# Tuning a minibinder against a putative sugar isomerase

The target is a putative sugar isomerase from Gammaproteobacteria, linked to the processing of exogenous sialic acid. Its site spans several strands and neighbouring loops, and the binder is a helical protein of 91 residues.

Target sequence: MELLSLDHATSYRSPAAEKVCRWLAGKDLTTWADKQYPIDGDDFYVNIFHYPTAEADARIWEAHRDYIDVHLVLGGREWVRQAFLADCAAGEYHADRDYQAIDSARARSSLLLEPGYLAVFYPEDAHQTGLIVEAQSETLHKAVFKIRLETLR

Starting binder: NHLSKADKKFKNKLKELKKFAEENKKDKDNKKEHKKKVLKYLDELIEIIAEVKDEEIKKDFQYIIYRLYQSDPSALDYVIEIITKRLKKLQ

Modelled complex:
Amino acid sequence: MELLSLDHATSYRSPAAEKVCRWLAGKDLTTWADKQYPIDGDDFYVNIFHYPTAEADARIWEAHRDYIDVHLVLGGREWVRQAFLADCAAGEYHADRDYQAIDSARARSSLLLEPGYLAVFYPEDAHQTGLIVEAQSETLHKAVFKIRLETLR
Amino acid sequence: NHLSKADKKFKNKLKELKKFAEENKKDKDNKKEHKKKVLKYLDELIEIIAEVKDEEIKKDFQYIIYRLYQSDPSALDYVIEIITKRLKKLQ
Repeated sequence: MELLSLDHATSYRSPAAEKVCRWLAGKDLTTWADKQYPIDGDDFYVNIFHYPTAEADARIWEAHRDYIDVHLVLGGREWVRQAFLADCAAGEYHADRDYQAIDSARARSSLLLEPGYLAVFYPEDAHQTGLIVEAQSETLHKAVFKIRLETLR
Repeated sequence: NHLSKADKKFKNKLKELKKFAEENKKDKDNKKEHKKKVLKYLDELIEIIAEVKDEEIKKDFQYIIYRLYQSDPSALDYVIEIITKRLKKLQ
């Protein structure tokens, strides 16, 4: 898992963050409609959406085997929790949607995600997103990039 | 509390998407076409959300869209599962 400032995301040789930052150059995603946008077919794409933050018991834990997630908040704020998948009670893996179910997890890290930062989740990173920051639900405007892991090797 | 025209339109579109997914879930040879159609349904659902006036209902609908985006749109069994669960909560 990586948390990076957009101002310095390319300075630390994070291939996933660098790939997203190169594509972001000259774009203002806050003006884009909620949609899935292909960037390089199924190998690289972004989902843009709005949804509310909630309490932890209303948000799932998940992990992915084939794709790296890069999360970018366009508006609003969220707590994001991470745990290492090896330390979780993992459920079934659903290959048809690249989804690792997680029966229970204990957070290893918590990050505040807001505009100007990105979080990178690798296959070992179970994550729980969309959590309330200051006791009140707010609408997130969010971009989630999907990068096929094998294309970064 | 009162279900608006937009609220009913959203629920009906979810039922149409569920029906499409049920009718096609056994067809493993057309995943690209299935993805395209599910994404079209999602675009229509997003347009309907803009017409929803009740903010708590709009939040519920936004979360349904989020859950559908976070899956592979060609995973039709999952599309059925999410819609079924969320329609129960909206009754």

All structures and outcomes here are computed predictions, unverified by experiment. Each round tests substitutions in the reference, the best binder up to that point.

## The loop after helix 3, and its flanking helices

Round 1 changes serine 71, a loop residue resting against target Arg97, to glycine. Compared with the reference, its predicted binding is worse. Gly71 only grazes target Arg97 and Tyr99, and the binder shifts, trading several contacts for others. Glycine may leave the loop too flexible.

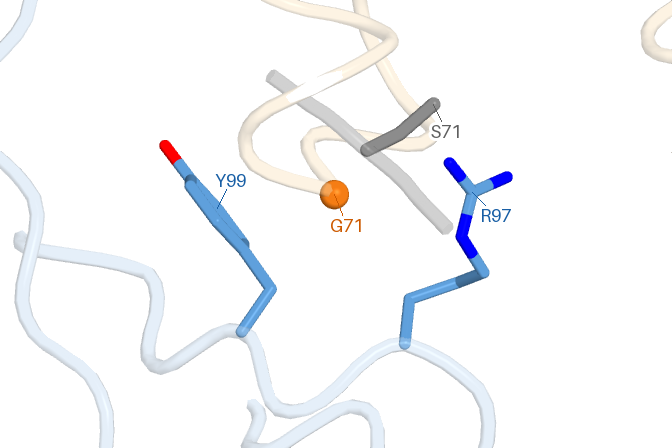
Serine 71 to glycine near target Arg97 and Tyr99, with the old side chain gray, the new residue orange and the target blue. Only one of the repeated predictions is pictured each time, with dashes for its possible hydrogen bonds; only those that persist from model to model count as bonds in the text.

Round 2 changes proline 73 to serine and alanine 75 to lysine, loop residues that respectively brush target Gln36 and lie against target Asp96. The modelled complex forms far less readily. Lys75 makes a salt bridge with Asp96, but Ser73 has no stable contact, and binder Tyr69 slips off target Lys35 and Asn47. A new charge pair does not guarantee a better interface.

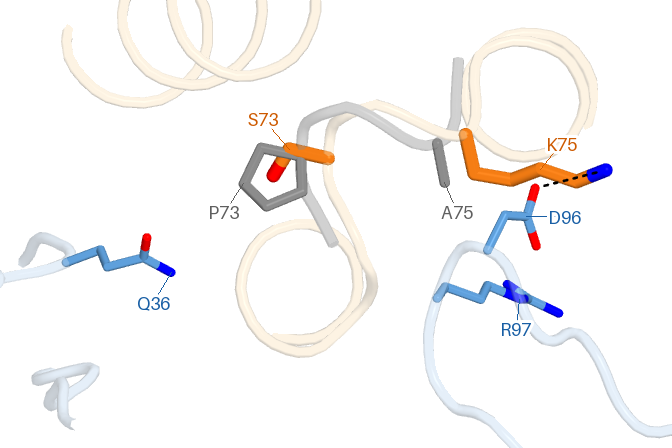
Proline 73 to serine and alanine 75 to lysine, with target Gln36, Asp96 and Arg97.

Round 3 changes lysine 35 to tyrosine and arginine 67 to glutamate. The lysine, in helix 2, hydrogen-bonds to target Gln36 and pairs with target Asp42; the arginine, in helix 3, leans on target Ile60. Versus the reference, this variant is predicted to be a much weaker binder. Tyr35 keeps the hydrogen bond but cannot form the salt bridge, and Glu67 leaves Ile60. Either loss could be responsible.

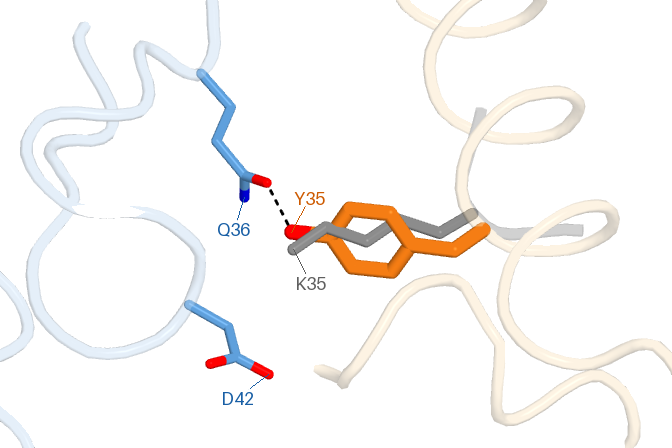
Lysine 35 to tyrosine, with target Gln36 and Asp42.

Round 4 changes tyrosine 63, which meets target Arg59 from helix 3, to valine, and alanine 75, beside target Asp96, to arginine. With both in place, predicted binding falls sharply. No reliable placement of the binder emerges, so the new contacts are unknown. Losing a broad ring or crowding the loop could each explain it.

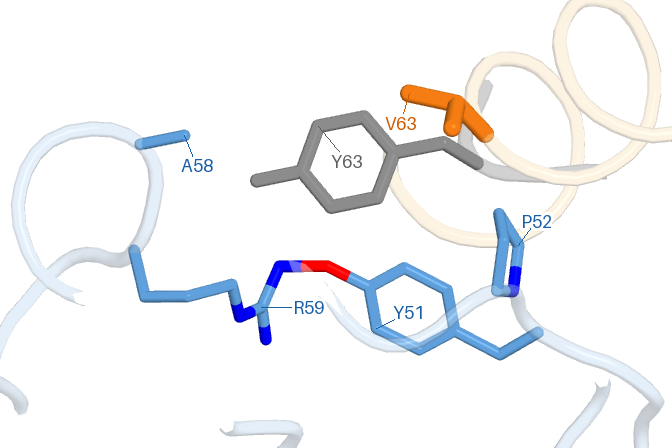
Tyrosine 63 to valine, with target Tyr51, Pro52, Ala58 and Arg59.

Round 5 changes aspartate 72 to asparagine in the loop and tyrosine 78 to glycine in helix 4. Both original residues rest on target Arg97. In this binder, the pair leaves expected binding about the same, so it is not kept. Gly78 scarcely reaches Arg97, but Asn72 stays against it and hydrogen-bonds to the backbone of target Asp96, while binder Glu81 gains a salt bridge with Arg97. These gains may offset the missing ring.

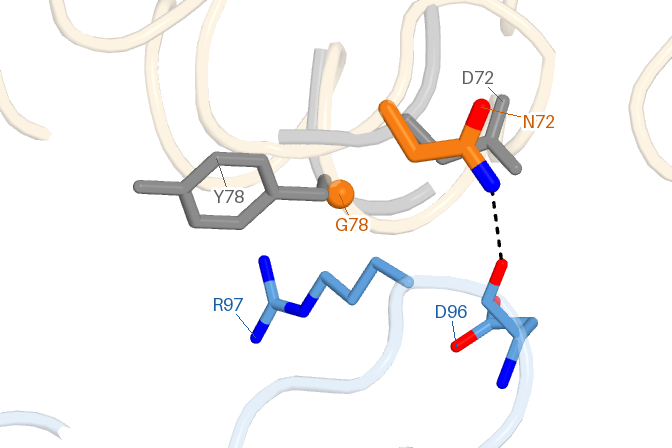
Aspartate 72 to asparagine and tyrosine 78 to glycine, with target Asp96 and Arg97.

## Helix 3 and the target's strands

Round 6 changes both tyrosine 63 and glutamine 70 to arginine. The tyrosine contacts target Arg59, and the glutamine lightly touches target Asn47, Phe49 and Val144. The predicted effect is to weaken binding greatly. Again the binder finds no dependable position. Arg63 might repel Arg59, though Tyr63 is also missing in round 4, suggesting that the ring itself matters. Neither round isolates it.

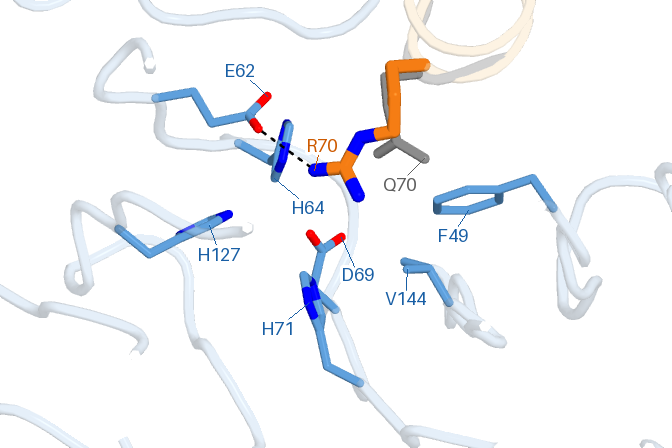
Glutamine 70 to arginine, with target Phe49, Glu62, His64, Asp69, His71, His127 and Val144.

Round 7 changes leucine 17 and tyrosine 69 to phenylalanine. The leucine, in helix 1, has no lasting target contact; the tyrosine lies across target Lys35, Gln36, Asn47 and Phe49 and hydrogen-bonds to Asn47 through a backbone group. Computed binding is judged worse than the reference's. Phe69 retains only Lys35 and Gln36, while Phe17 makes no contact. The hydroxyl may help seat the ring, although Phe17 could act indirectly.

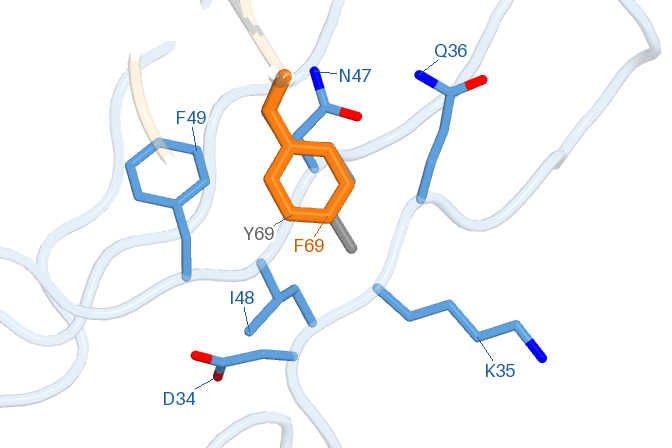
Tyrosine 69 to phenylalanine, with target Asp34, Lys35, Gln36, Asn47, Ile48 and Phe49.

## The binder's loops and nearby helix positions

Round 8 changes only proline 73, which brushes target Gln36, to glutamine. The complex is predicted to form less readily. Gln73 reaches target Arg97, yet that does not compensate. Proline's rigid ring probably shapes the loop, which would also fit round 2.

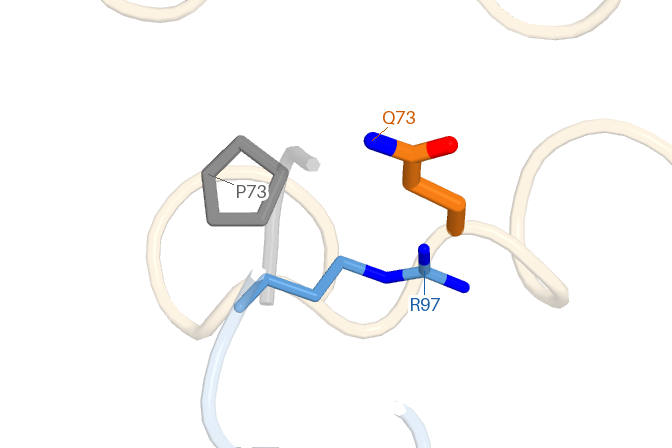
Proline 73 to glutamine near target Arg97, with the old binder overlaid on the new pose.

Round 9 changes lysine 26, a loop residue without steady target contact, to aspartate. Versus the reference, the variant is probably the stronger binder, and it becomes the new reference. Asp26 also stays clear of the target, while binder Gln70 replaces Tyr69 in packing against target Asn47. The effect seems indirect, and the contacts do not explain it.

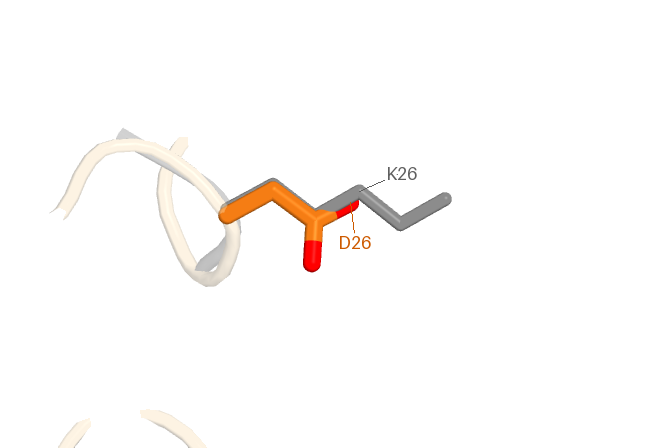
Lysine 26 to aspartate, with no target residue close enough to draw.

Round 10 changes isoleucine 65, grazing target Phe49 from helix 3, to leucine, and serine 71, against target Arg97, to tyrosine. With these in place, modelled binding drops steeply. Tyr71 hydrogen-bonds to target Glu62 and touches Arg97 and Tyr99, but Leu65 loses contact and binder Gln70 lets go of target Asn47 and Val144. The bulky ring may displace its neighbour, though Leu65 could contribute.

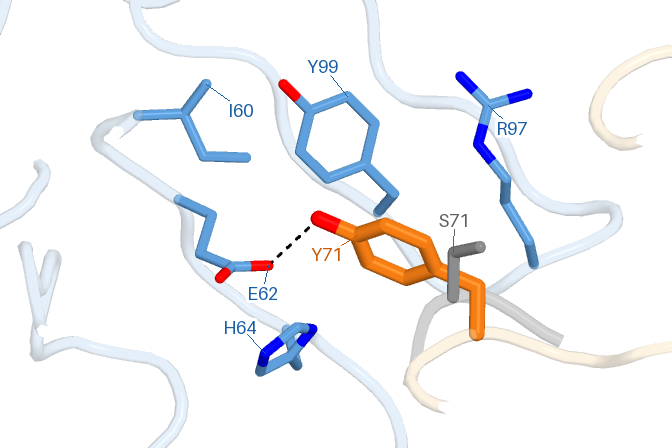
Serine 71 to tyrosine, with target Ile60, Glu62, His64, Arg97 and Tyr99.

## Helices 1, 2 and 4

Round 11 changes leucine 39, against target Gln36, to glutamine, and tyrosine 78, against target Arg97, to tryptophan. Together they greatly reduce predicted binding. Trp78 covers target Arg97 and Tyr99, but Gln39 leaves Gln36, and binder Gln70 again loses target Asn47 and Val144. Lost nonpolar packing at 39 or extra bulk at 78 may unsettle helix 3.

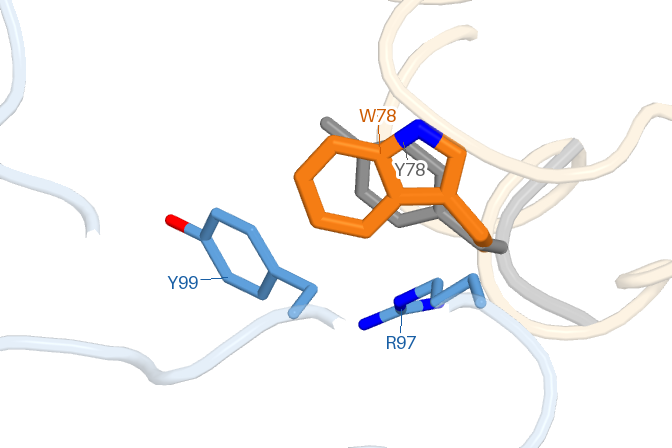
Tyrosine 78 to tryptophan, with target Arg97 and Tyr99.

Round 12 changes lysine 18, which has no regular target contact, to leucine, and isoleucine 46, against target Asp34, to valine. The computed effect is to strengthen binding, and both join Asp26 in the reference. Leu18 makes no contact, Val46 still meets Asp34, and binder Tyr69 recovers its packing and backbone hydrogen bond with target Asn47. Helix 3 may sit better, but neither substitution can be credited alone.

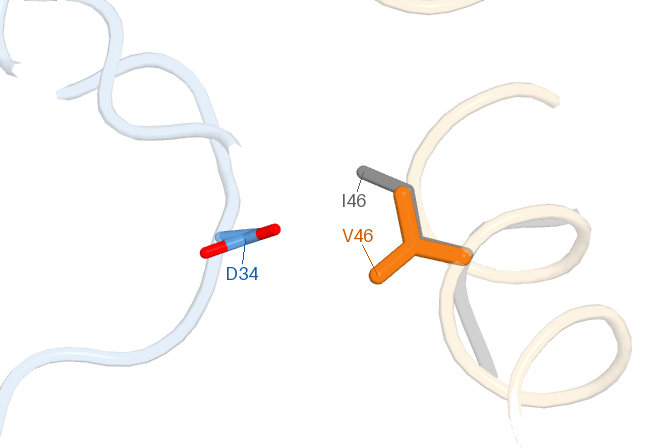
Isoleucine 46 to valine, with target Asp34.

Round 13 changes phenylalanine 10 to tyrosine and arginine 86 to glutamate, in helices 1 and 4. Neither original residue engages the target. Predicted binding is judged roughly equivalent, and the reference stands. The replacements also stay off the target, which may explain the tolerance, although binder Val46 and Tyr69 lose some packing.

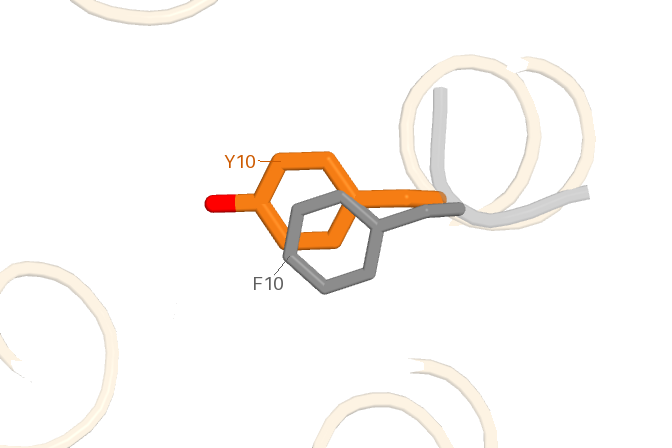
Phenylalanine 10 to tyrosine, with no target residue near enough to show.

## Helix 3 around target Ile60

Round 14 changes leucine 68, which has no persistent target contact, to isoleucine. The modelled complex forms about as readily, so the substitution is not kept. Ile68 likewise makes no contact, and the similar side chain probably disturbs little.

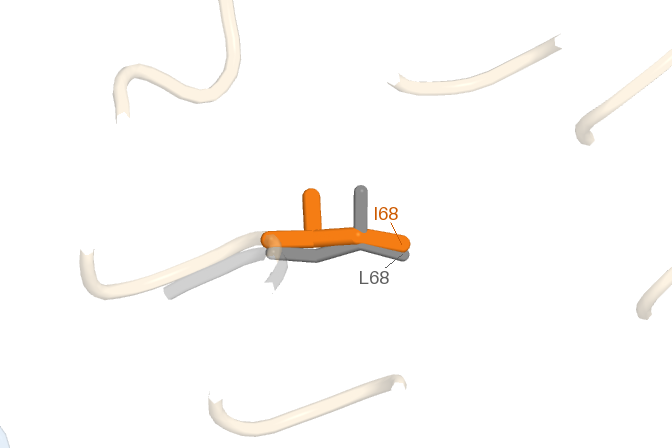
Leucine 68 to isoleucine, with no target residue within drawing range.

Round 15 changes arginine 67, resting on target Ile60, to leucine. The variant is expected to bind about as well as the reference, which stays. Leu67 preserves that contact, and binder Tyr63 gains a hydrogen bond to the Ile60 backbone. Arginine's hydrocarbon stem thus seems more relevant than its charge; the shorter, acidic glutamate of round 3 misses this contact.

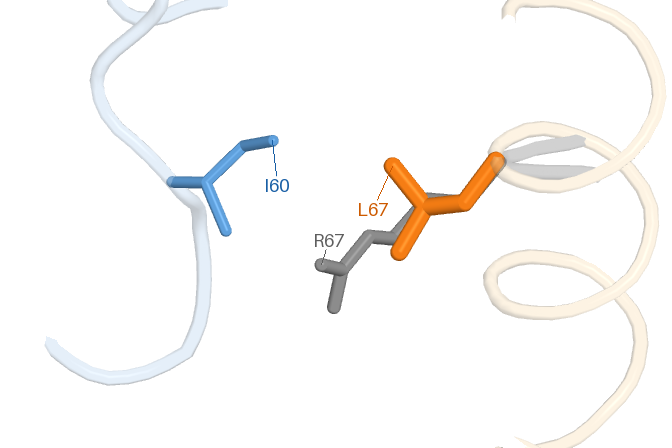
Arginine 67 to leucine, with target Ile60.

## What the target asks of a binder

The best design comes from round 12 and carries Leu18, Asp26 and Val46. It is predicted to bind better than the start, with a confidently modelled interface.

Final binder: NHLSKADKKFKNKLKELLKFAEENKDDKDNKKEHKKKVLKYLDELVEIIAEVKDEEIKKDFQYIIYRLYQSDPSALDYVIEIITKRLKKLQ

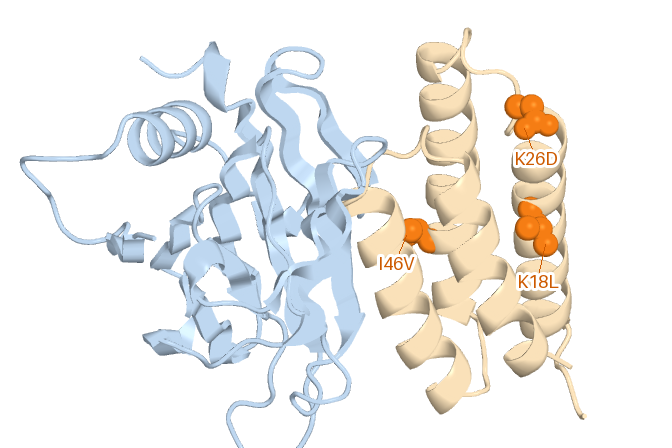
The final complex, with the target pale blue, the binder pale orange and the changed side chains as orange spheres.

The predictions favor an aromatic face on helix 3: Tyr63 against target Tyr51 and Arg59, Tyr66 on target Phe49 and Tyr51, and Tyr69 across target Lys35, Gln36 and Asn47. Beside them, binder Gln70 hydrogen-bonds to Asn47, and position 67 accepts arginine or leucine against target Ile60. Helix 2 offers a positive Lys35 to target Asp42, a nonpolar Leu39 to target Gln36, and Val46 to target Asp34.

Near target Asp96 and Arg97, the models favor a compact binder loop with Ser71, Pro73 and Ala75, while Tyr78 appears replaceable in at least one pairing. They disfavor glycine at 71 and glutamine at 73. Less certainly, since these come from paired substitutions, they disfavor bulk at 71, long basic side chains at 75 and removal of Tyr63 or Tyr69. Above all, they favor keeping helix 3 seated over adding contacts at the edge.